The starting design is a 66-residue helical minibinder, modelled against a Vgr-related protein from Caulobacter sp. S45.

Target sequence: MSLSGRGLTEGELRLAREVFGGAIAYSRMRIGGGGFGPFAVTVGSRLFLPRHLRPADFAAASPAMQALFIHELTHVWQFQTRPLWTLASWARAVATGGYGRGLPAYRYRVPFGAFARLNLEQQASVVEHAFLLGQGRRSPAMPAAATLADYAGAPFPVSAVQMGPGGPWG

Starting design: MDDDERALIAALREIARQFGADNPGYFYAANADPDSKDGRDYYYFYALYEILQTYSDEELEDLLFR

Computed backbone of the complex, before any changes:
Amino acid sequence: MSLSGRGLTEGELRLAREVFGGAIAYSRMRIGGGGFGPFAVTVGSRLFLPRHLRPADFAAASPAMQALFIHELTHVWQFQTRPLWTLASWARAVATGGYGRGLPAYRYRVPFGAFARLNLEQQASVVEHAFLLGQGRRSPAMPAAATLADYAGAPFPVSAVQMGPGGPWG
Amino acid sequence: MDDDERALIAALREIARQFGADNPGYFYAANADPDSKDGRDYYYFYALYEILQTYSDEELEDLLFR
């Protein structure tokens, strides 16, 4: 596994800061090549992206690529703030078939209740979908009736309504 | 990395080892669940296994805490 890679572009930093603010140490981030088939994998502050998911600048890429970027940055946040919880949540998702048929690890309903009780993929999906809704966009992966108001309990984007005391880990 | 963190990593390593022993097909992409498009379940298992089983404590500390 190569640990080299590029840092974020200025555009990527601006986009990421709009969603996560100061919650991510962006200078630790690296974006590099894959090694896990056609799939994006995030470990710690490193994104391992196959070529088709690795634009030169996510800020200049399509909304779908920006959604992917926000999803993977949510994993960076999870690793930087709760690295062992993140590994345990990942291990549980694997062990329970979460990445198999129907992708159960990513499924959530609105209202989703306490954000901190969601698994790592549900949390990243919630943040990704809140980001898209804040941009006036939808994706097929969202709950069909979801509106931006349904995401008031998500800790990100920070430019949207934030939860009260207790922070994102509750 | 402190002693509590090492203990949790050791427990996660054992969980990953046991899952791999119970599911040896997951070490070969061709044996991945055919309902998982392009082997997503295999690759996410493999990435996790590689981190937990092949990285030393020092390598994990660098990857996760630095």
């Amino acid at each position: 596994m190569s640990l080299s890679g590029r840092g974020l572009t200025e555009g990527e930093l601006r986009l990421a800061r709009e969603v996560f603010g100061g919650a991510i140490a962006y200078s630790r981030m690296r974006i590099g090549g894959g090694g896990f088939g056609p799939f994006a994998v995030t470990v710690g502050s490193r994104l391992f992206l196959p070529r088709h998911l690795r634009p030169a600048d996510f800020a200049a890429a399509s909304p779908a690529m920006q959604a992917l970027f926000i999803h993977e940055l949510t994993h960076v946040w999870q690793f930087q703030t709760r690295p062992l919880w993140t590994l345990a949540s990942w291990a549980r998702a694997v062990a329970t078939g979460g990445y198999g048929r129907g992708l159960p690890a990513y499924r959530y309903r609105v209202p989703f209740g306490a954000f901190a009780r969601l698994n790592l993929e549900q949390q990243a999906s919630v943040v990704e979908h809140a980001f898209l809704l804040g941009q006036g966009r939808r994706s097929p992966a969202m709950p069909a009736a979801a509106t931006l108001a349904d995401y008031a309990g998500a800790p990100f984007p920070v430019s949207a309504v934030q939860m009260g005391p207790g922070g994102p880990w509750g | 990395m402190d002693d509590d963190e090492r203990a949790l990593i050791a427990a996660l390593r054992e969980i990953a080892r046991q899952f791999g022993a119970d599911n040896p097909g997951y070490f070969y992409a061709a044996n991945a669940d055919p309902d998982s498009k392009d082997g997503r379940d295999y690759y996410y298992f493999y990435a996790l296994y590689e981190i937990l089983q092949t990285y030393s404590d020092e390598e994990l500390e660098d990857l996760l805490f630095r």

The binder's third helix runs across a largely hydrophobic target surface that includes Phe36, Phe39, Val41, Val43, Trp90 and Tyr99. Its first helix lies along the target helix bearing Leu84, Leu87 and Val94, and its fourth reaches target Val43, Phe79 and Pro83. All structures and binding outcomes here come from a prediction model and are not measurements.

The first variant replaces binder Tyr44 with Arg and Leu64 with Thr. Tyr44 touches target Phe39, Val41 and Tyr99 and hydrogen-bonds to Ala40 and Trp90, while Leu64 rests on target Phe79 and Leu87. Predicted binding is much weaker, with no reliable placement of the binder. Both new side chains bring polar groups into greasy surroundings, which may be the cost.

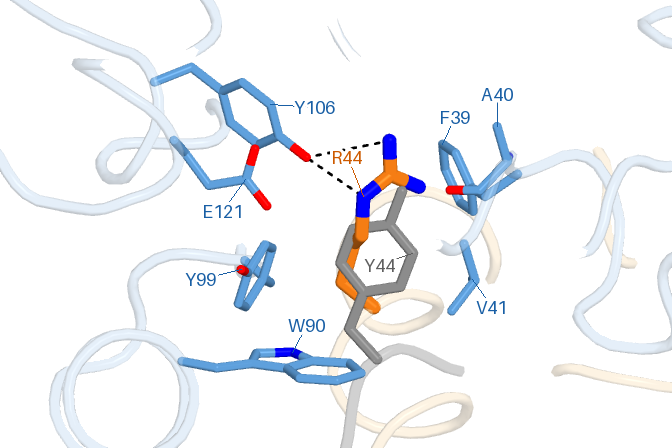
Tyr44 to Arg near target Phe39, Trp90 and Tyr99, with the old side chain gray, the new one orange and target residues blue. Here and below, any dashes link polar atoms that lie close in one sampled model; the discussion ignores those that don't recur across predictions.

Next come Tyr46 to Met and Glu50 to Gln. Tyr46 lies against target Phe36, and Glu50 grazes target Met1. The predicted effect is strongly negative, and the pose becomes uncertain. Losing an aromatic partner for Phe36 could matter, as could losing the charge.

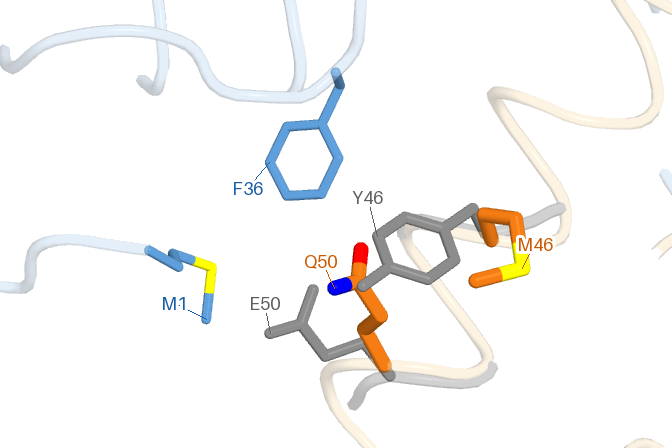
Tyr46 to Met and Glu50 to Gln, with target Met1 and Phe36.

Another variant takes Glu50 to Arg, along with Leu63 to Ile at a contact with target Val43. It underperforms badly in silico and has no dependable pose. Both variants at position 50 remove its negative charge, a possible common cause, though neither tests that alone.

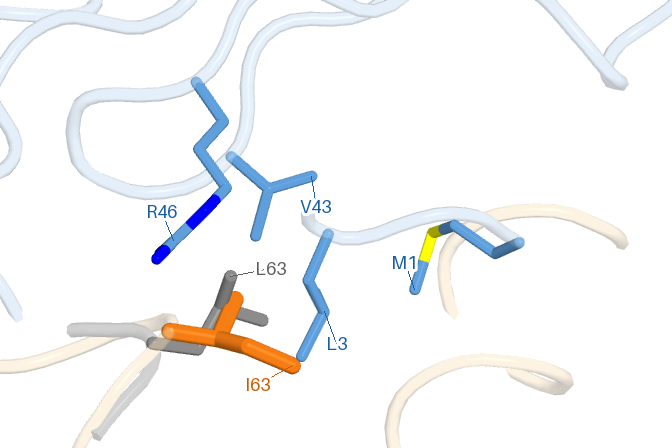
Leu63 to Ile, with target Leu3, Val43 and Arg46.

Gly39 to Tyr is paired with Tyr43 to Trp. Binder Gly39 only brushes target Phe39, whereas Tyr43 covers the target loop from Phe36 to Phe39. Predicted affinity decreases. The new Tyr39 meets target Pro38 and Phe39, but Trp43 misses Pro38, and binder Tyr44 and Ile51 lose contacts with target Trp90. The added bulk may shift the third helix, despite new contacts by binder Lys37 and Asp41.

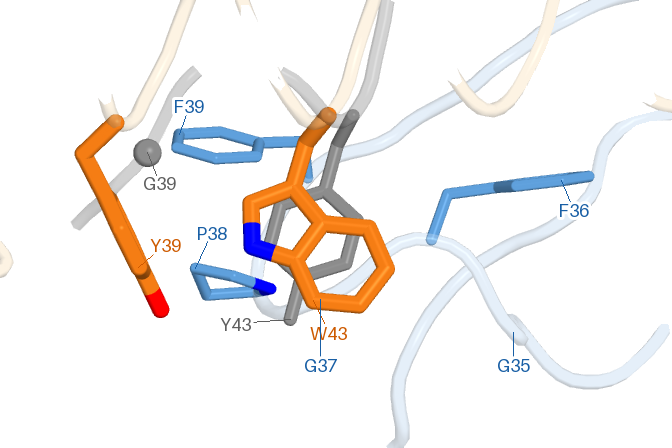
Tyr43 to Trp and Gly39 to Tyr beside target Phe36, Pro38 and Phe39.

Phe19 to Val and Leu48 to Phe both face the target helix, where Phe19 touches Val94 and Ala95, and Leu48 touches Trp90, Ala91 and Val94. The pair is predicted to be highly deleterious, and no clear binding mode emerges. Valine may fall short of its partners, or phenylalanine may crowd a space suited to leucine.

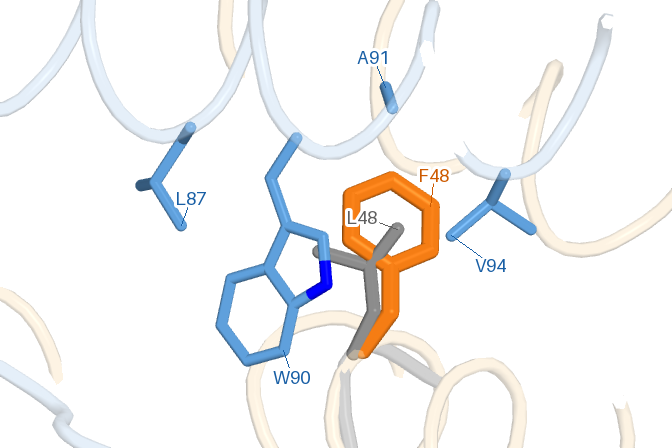
Leu48 to Phe, with target Trp90, Ala91 and Val94.

The following replacements are Lys37 to Arg and Arg66 to Gly. Lys37 skims target Phe39, and Arg66 hydrogen-bonds through its backbone to target Arg28. Predicted affinity falls sharply, leaving the placement unresolved. The contacts do not explain this well, since glycine could still make a backbone bond.

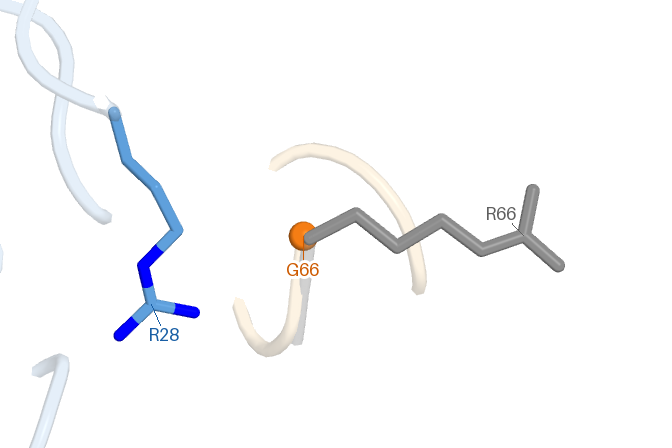
Arg66 to Gly, with target Arg28.

Tyr44 to Phe and Leu48 to Val alter neighboring turns of the third helix, both in contact with target Trp90. The predicted effect is very unfavorable, without a trustworthy pose. Phenylalanine lacks the hydroxyl that can bond to the backbone of target Ala40, while valine is shorter than leucine and less suited to a helix. Either might contribute.

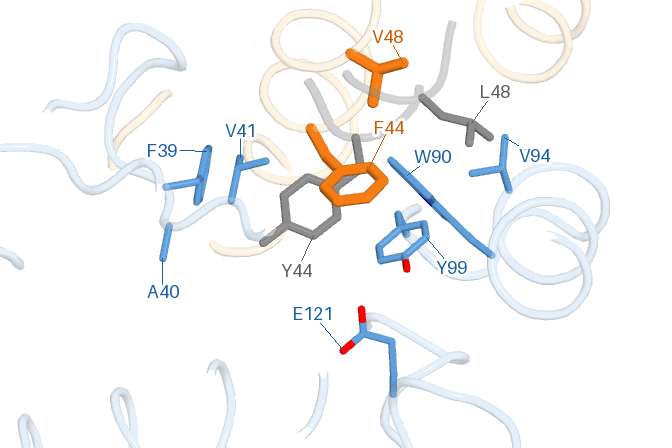
Tyr44 to Phe and Leu48 to Val, with target Ala40, Trp90, Val94 and Tyr99.

Arg40 to Tyr comes with Asp62 to Asn. Arg40 lies along target Phe39, Tyr99 and Leu103 and hydrogen-bonds to Tyr106; Asp62 has no lasting target contact. Predicted binding is far weaker, and the model cannot settle on a complex. A rigid ring may be a poor substitute for a flexible, positively charged chain among these aromatics.

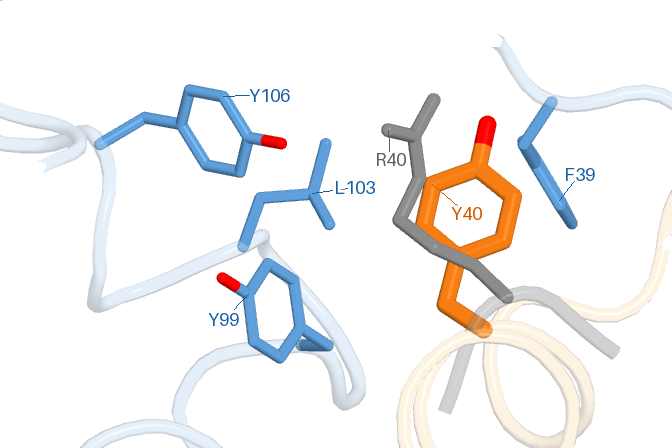
Arg40 to Tyr, with target Phe39, Tyr99, Leu103 and Tyr106.

On the first helix, Leu8 changes to Lys and Leu12 to Arg. Leu8 touches target Leu84, and Leu12 sits on target Leu87 and Ala88. This variant underperforms by a wide margin in silico, with no convincing pose. Placing positive charges against this nonpolar stretch is a plausible cause.

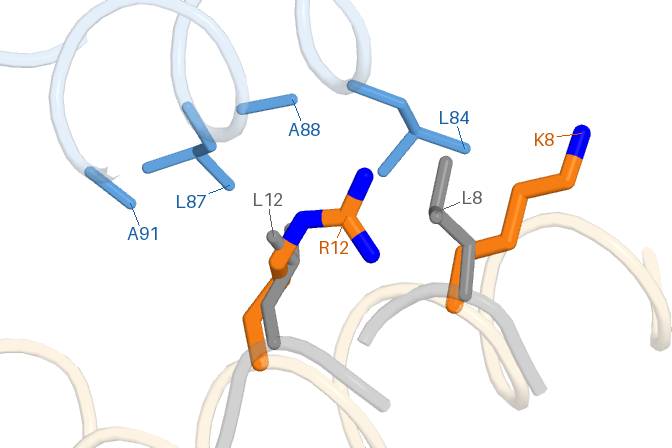
Leu12 to Arg and Leu8 to Lys, with target Leu84, Leu87 and Ala88.

Ile9 to Met alters a contact with target Leu84, and Tyr43 to Ile alters the cover over the target's Phe36 loop. Together they are predicted to be deleterious. Met9 touches target Leu87 instead, Ile43 keeps Phe36 and Phe39 but loses Gly37 and Pro38, and binder Tyr46 leaves Phe36. Thinner coverage of the loop may be responsible.

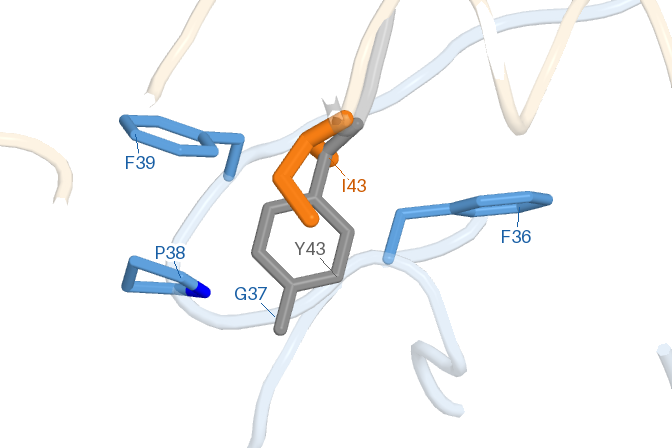
Tyr43 to Ile, with target Phe36, Gly37, Pro38 and Phe39.

Tyr43 to Ala, at the same loop, is combined with Leu63 to His, next to target Val43. Predicted affinity decreases greatly, and the binder's position is left in doubt. Alanine probably offers the loop too little surface, and histidine is a more polar neighbor for valine.

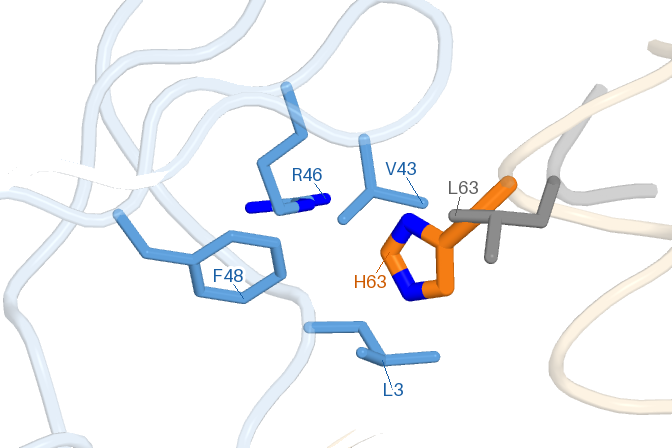
Leu63 to His, with target Leu3, Val43, Arg46 and Phe48.

Leu8 to Glu and Arg40 to Lys revisit the contact with target Leu84 and the site by target Tyr99 and Tyr106. The variant outperforms the start in silico and becomes the best design so far. Glu8 still touches Leu84. Lys40 gives up target Leu103 but keeps Phe39, Tyr99 and the hydrogen bond to Tyr106. The source of the gain is unclear, but position 8 apparently tolerates a charge, which points toward Arg12, or the sign of the charge, in the earlier Lys8 variant.

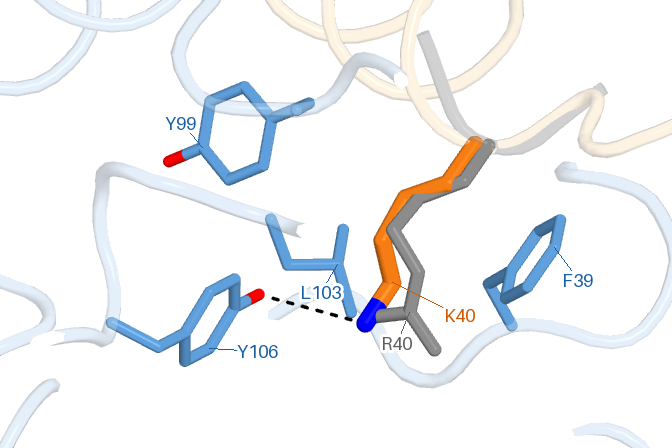
Arg40 to Lys, with target Phe39, Tyr99, Leu103 and Tyr106.

With Glu8 and Lys40 in place, Asn31 changes to Glu and Tyr44 to Leu. Asn31 has no persistent target contact, while Tyr44 spans target Phe39, Ala40, Val41, Trp90 and Tyr99. Predicted binding is stronger, and both replacements carry forward. Glu31 also stays off the target. Leu44 drops the Phe39, Ala40 and Val41 contacts, but nestles against Trp90 and Tyr99 and retains the backbone bond to Trp90. The tyrosine hydroxyl thus looks dispensable. A compact aliphatic group may fit better than Arg or Phe, although each was tested with a different second replacement.

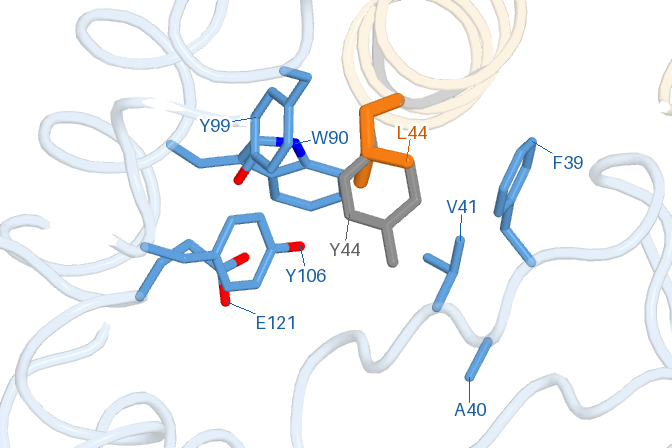
Tyr44 to Leu, with target Phe39, Val41, Trp90 and Tyr99.

Leu12 to Ile is then tried with Lys37 to Pro. Leu12 touches target Leu87 and Ala88, and Lys37 now makes no regular contact. Against the best design so far, the predicted effect is negative. Ile12 keeps the same partners, Pro37 and binder Asp38 hydrogen-bond to target Arg101, and binder Pro34 reaches target Phe39. These added contacts do not account for the decline; isoleucine's branching or a stiffened loop might.

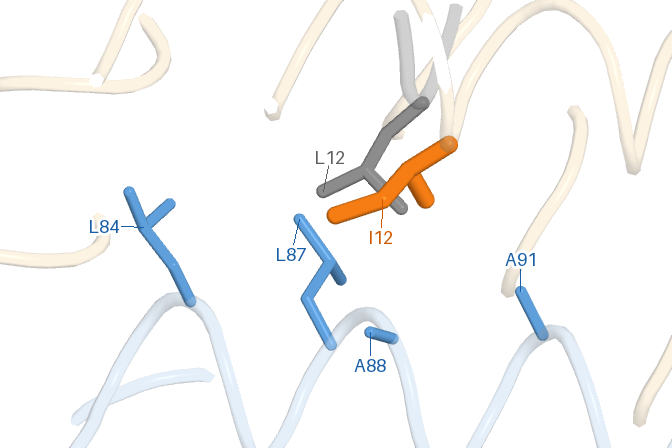
Leu12 to Ile, with target Leu84, Leu87 and Ala88.

Ile51 to Tyr and Arg66 to Trp each introduce a large ring. Ile51 sits against target Val43 and Trp90, and Arg66 has its backbone bond to target Arg28. Predicted binding is drastically weaker, with no credible pose. Tyrosine may not fit the space at position 51, though the loss of Arg66 is shared with the earlier Gly66 variant and could also matter.

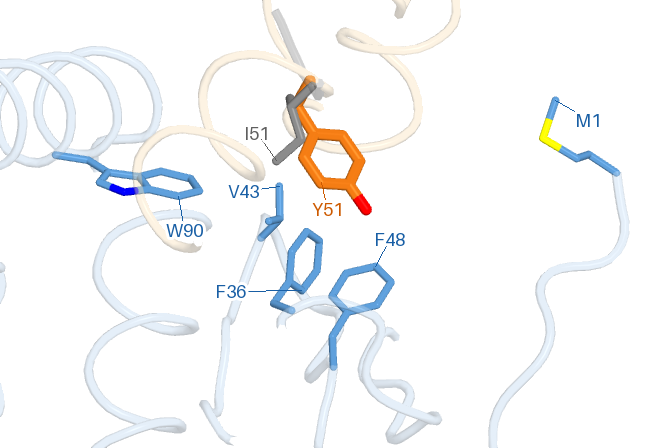
Ile51 to Tyr, with target Phe36, Val43 and Trp90.

Leu52 to Met accompanies Leu64 to Val. Leu52 only just reaches target Leu87, while Leu64 touches target Phe79 and Leu87. Predicted affinity increases, making this the best design so far. Met52 settles onto Leu87, Val64 adds target Pro83 to its partners, and binder Glu50 now lies against target Met1 and hydrogen-bonds to its backbone. A longer side chain beside a shorter one may let the surfaces mesh more closely. Unlike the similarly shaped threonine tried earlier, valine keeps position 64 nonpolar.

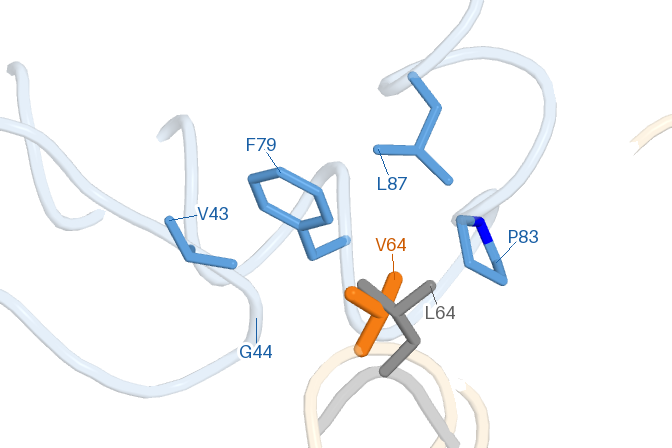
Leu64 to Val, with target Phe79, Pro83 and Leu87.

On that background, Lys37 changes to Pro and Asp38 to Tyr, at loop positions that have no consistent target contact by this stage. The variant underperforms in silico and is not kept. Pro37 stays clear of the target, Tyr38 grazes target Phe39, and binder Tyr43 regains target Pro38. The contacts offer little explanation, but both Pro37 variants lose ground, suggesting that proline constrains this loop unfavorably.

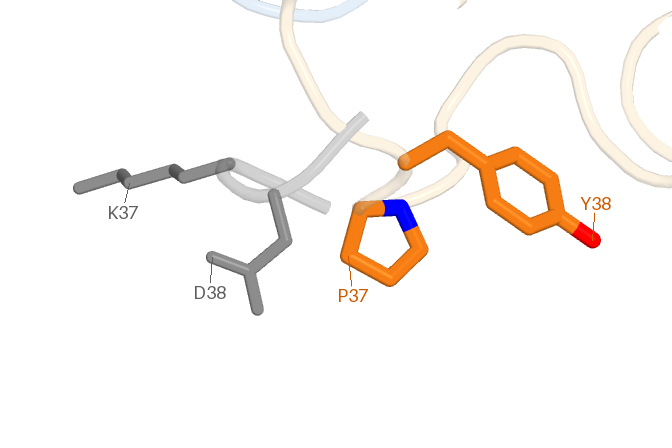
Lys37 to Pro and Asp38 to Tyr, with the old binder laid onto the new pose and no target residue near enough to draw.

The best design overall carries Glu8, Glu31, Lys40, Leu44, Met52 and Val64. Its predicted binding is much stronger than that of the start, and its interface is modelled with confidence.

Final design: MDDDERAEIAALREIARQFGADNPGYFYAAEADPDSKDGKDYYLFYALYEIMQTYSDEELEDLVFR

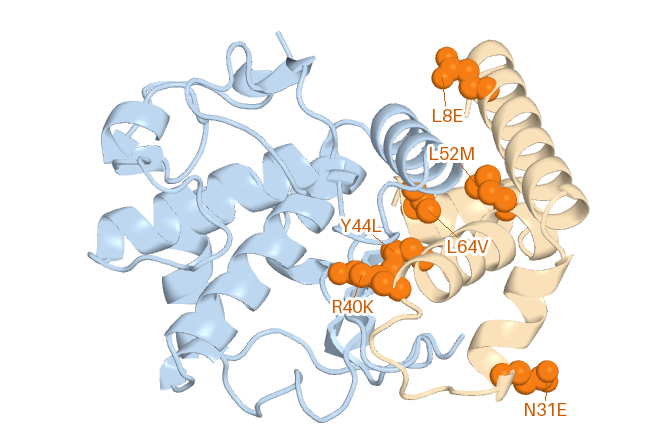
The whole final complex, with the target pale blue, the binder pale orange and side chains that differ from the start as orange spheres.

For this target, the predictions favor a hydrophobic face centered on the binder's third helix, although paired replacements make each single preference an inference. Aliphatic Leu44, Leu48 and Ile51, together with the small Ala47, surround target Trp90. Tyrosines at binder positions 43 and 46 cover the target's Phe36 loop. Binder Leu12, Phe19 and Met52 follow the target helix from Leu87 to Ala95, while nonpolar Leu63 and Val64 meet target Val43, Phe79 and Pro83. Charge is favored at particular sites: a flexible basic residue at binder position 40 reaching target Tyr106, glutamate at 50 by target Met1, and possibly glutamate at 8.

The predictions argue against polar or charged groups at binder positions 12, 44, 63 and 64, new rings at 40, 48 and 51, smaller or larger substitutes for Tyr43, and proline at 37. Arg66 is best left in place, for reasons the contacts do not reveal. Extra contacts around the binder loop preceding the third helix do not by themselves improve predicted binding.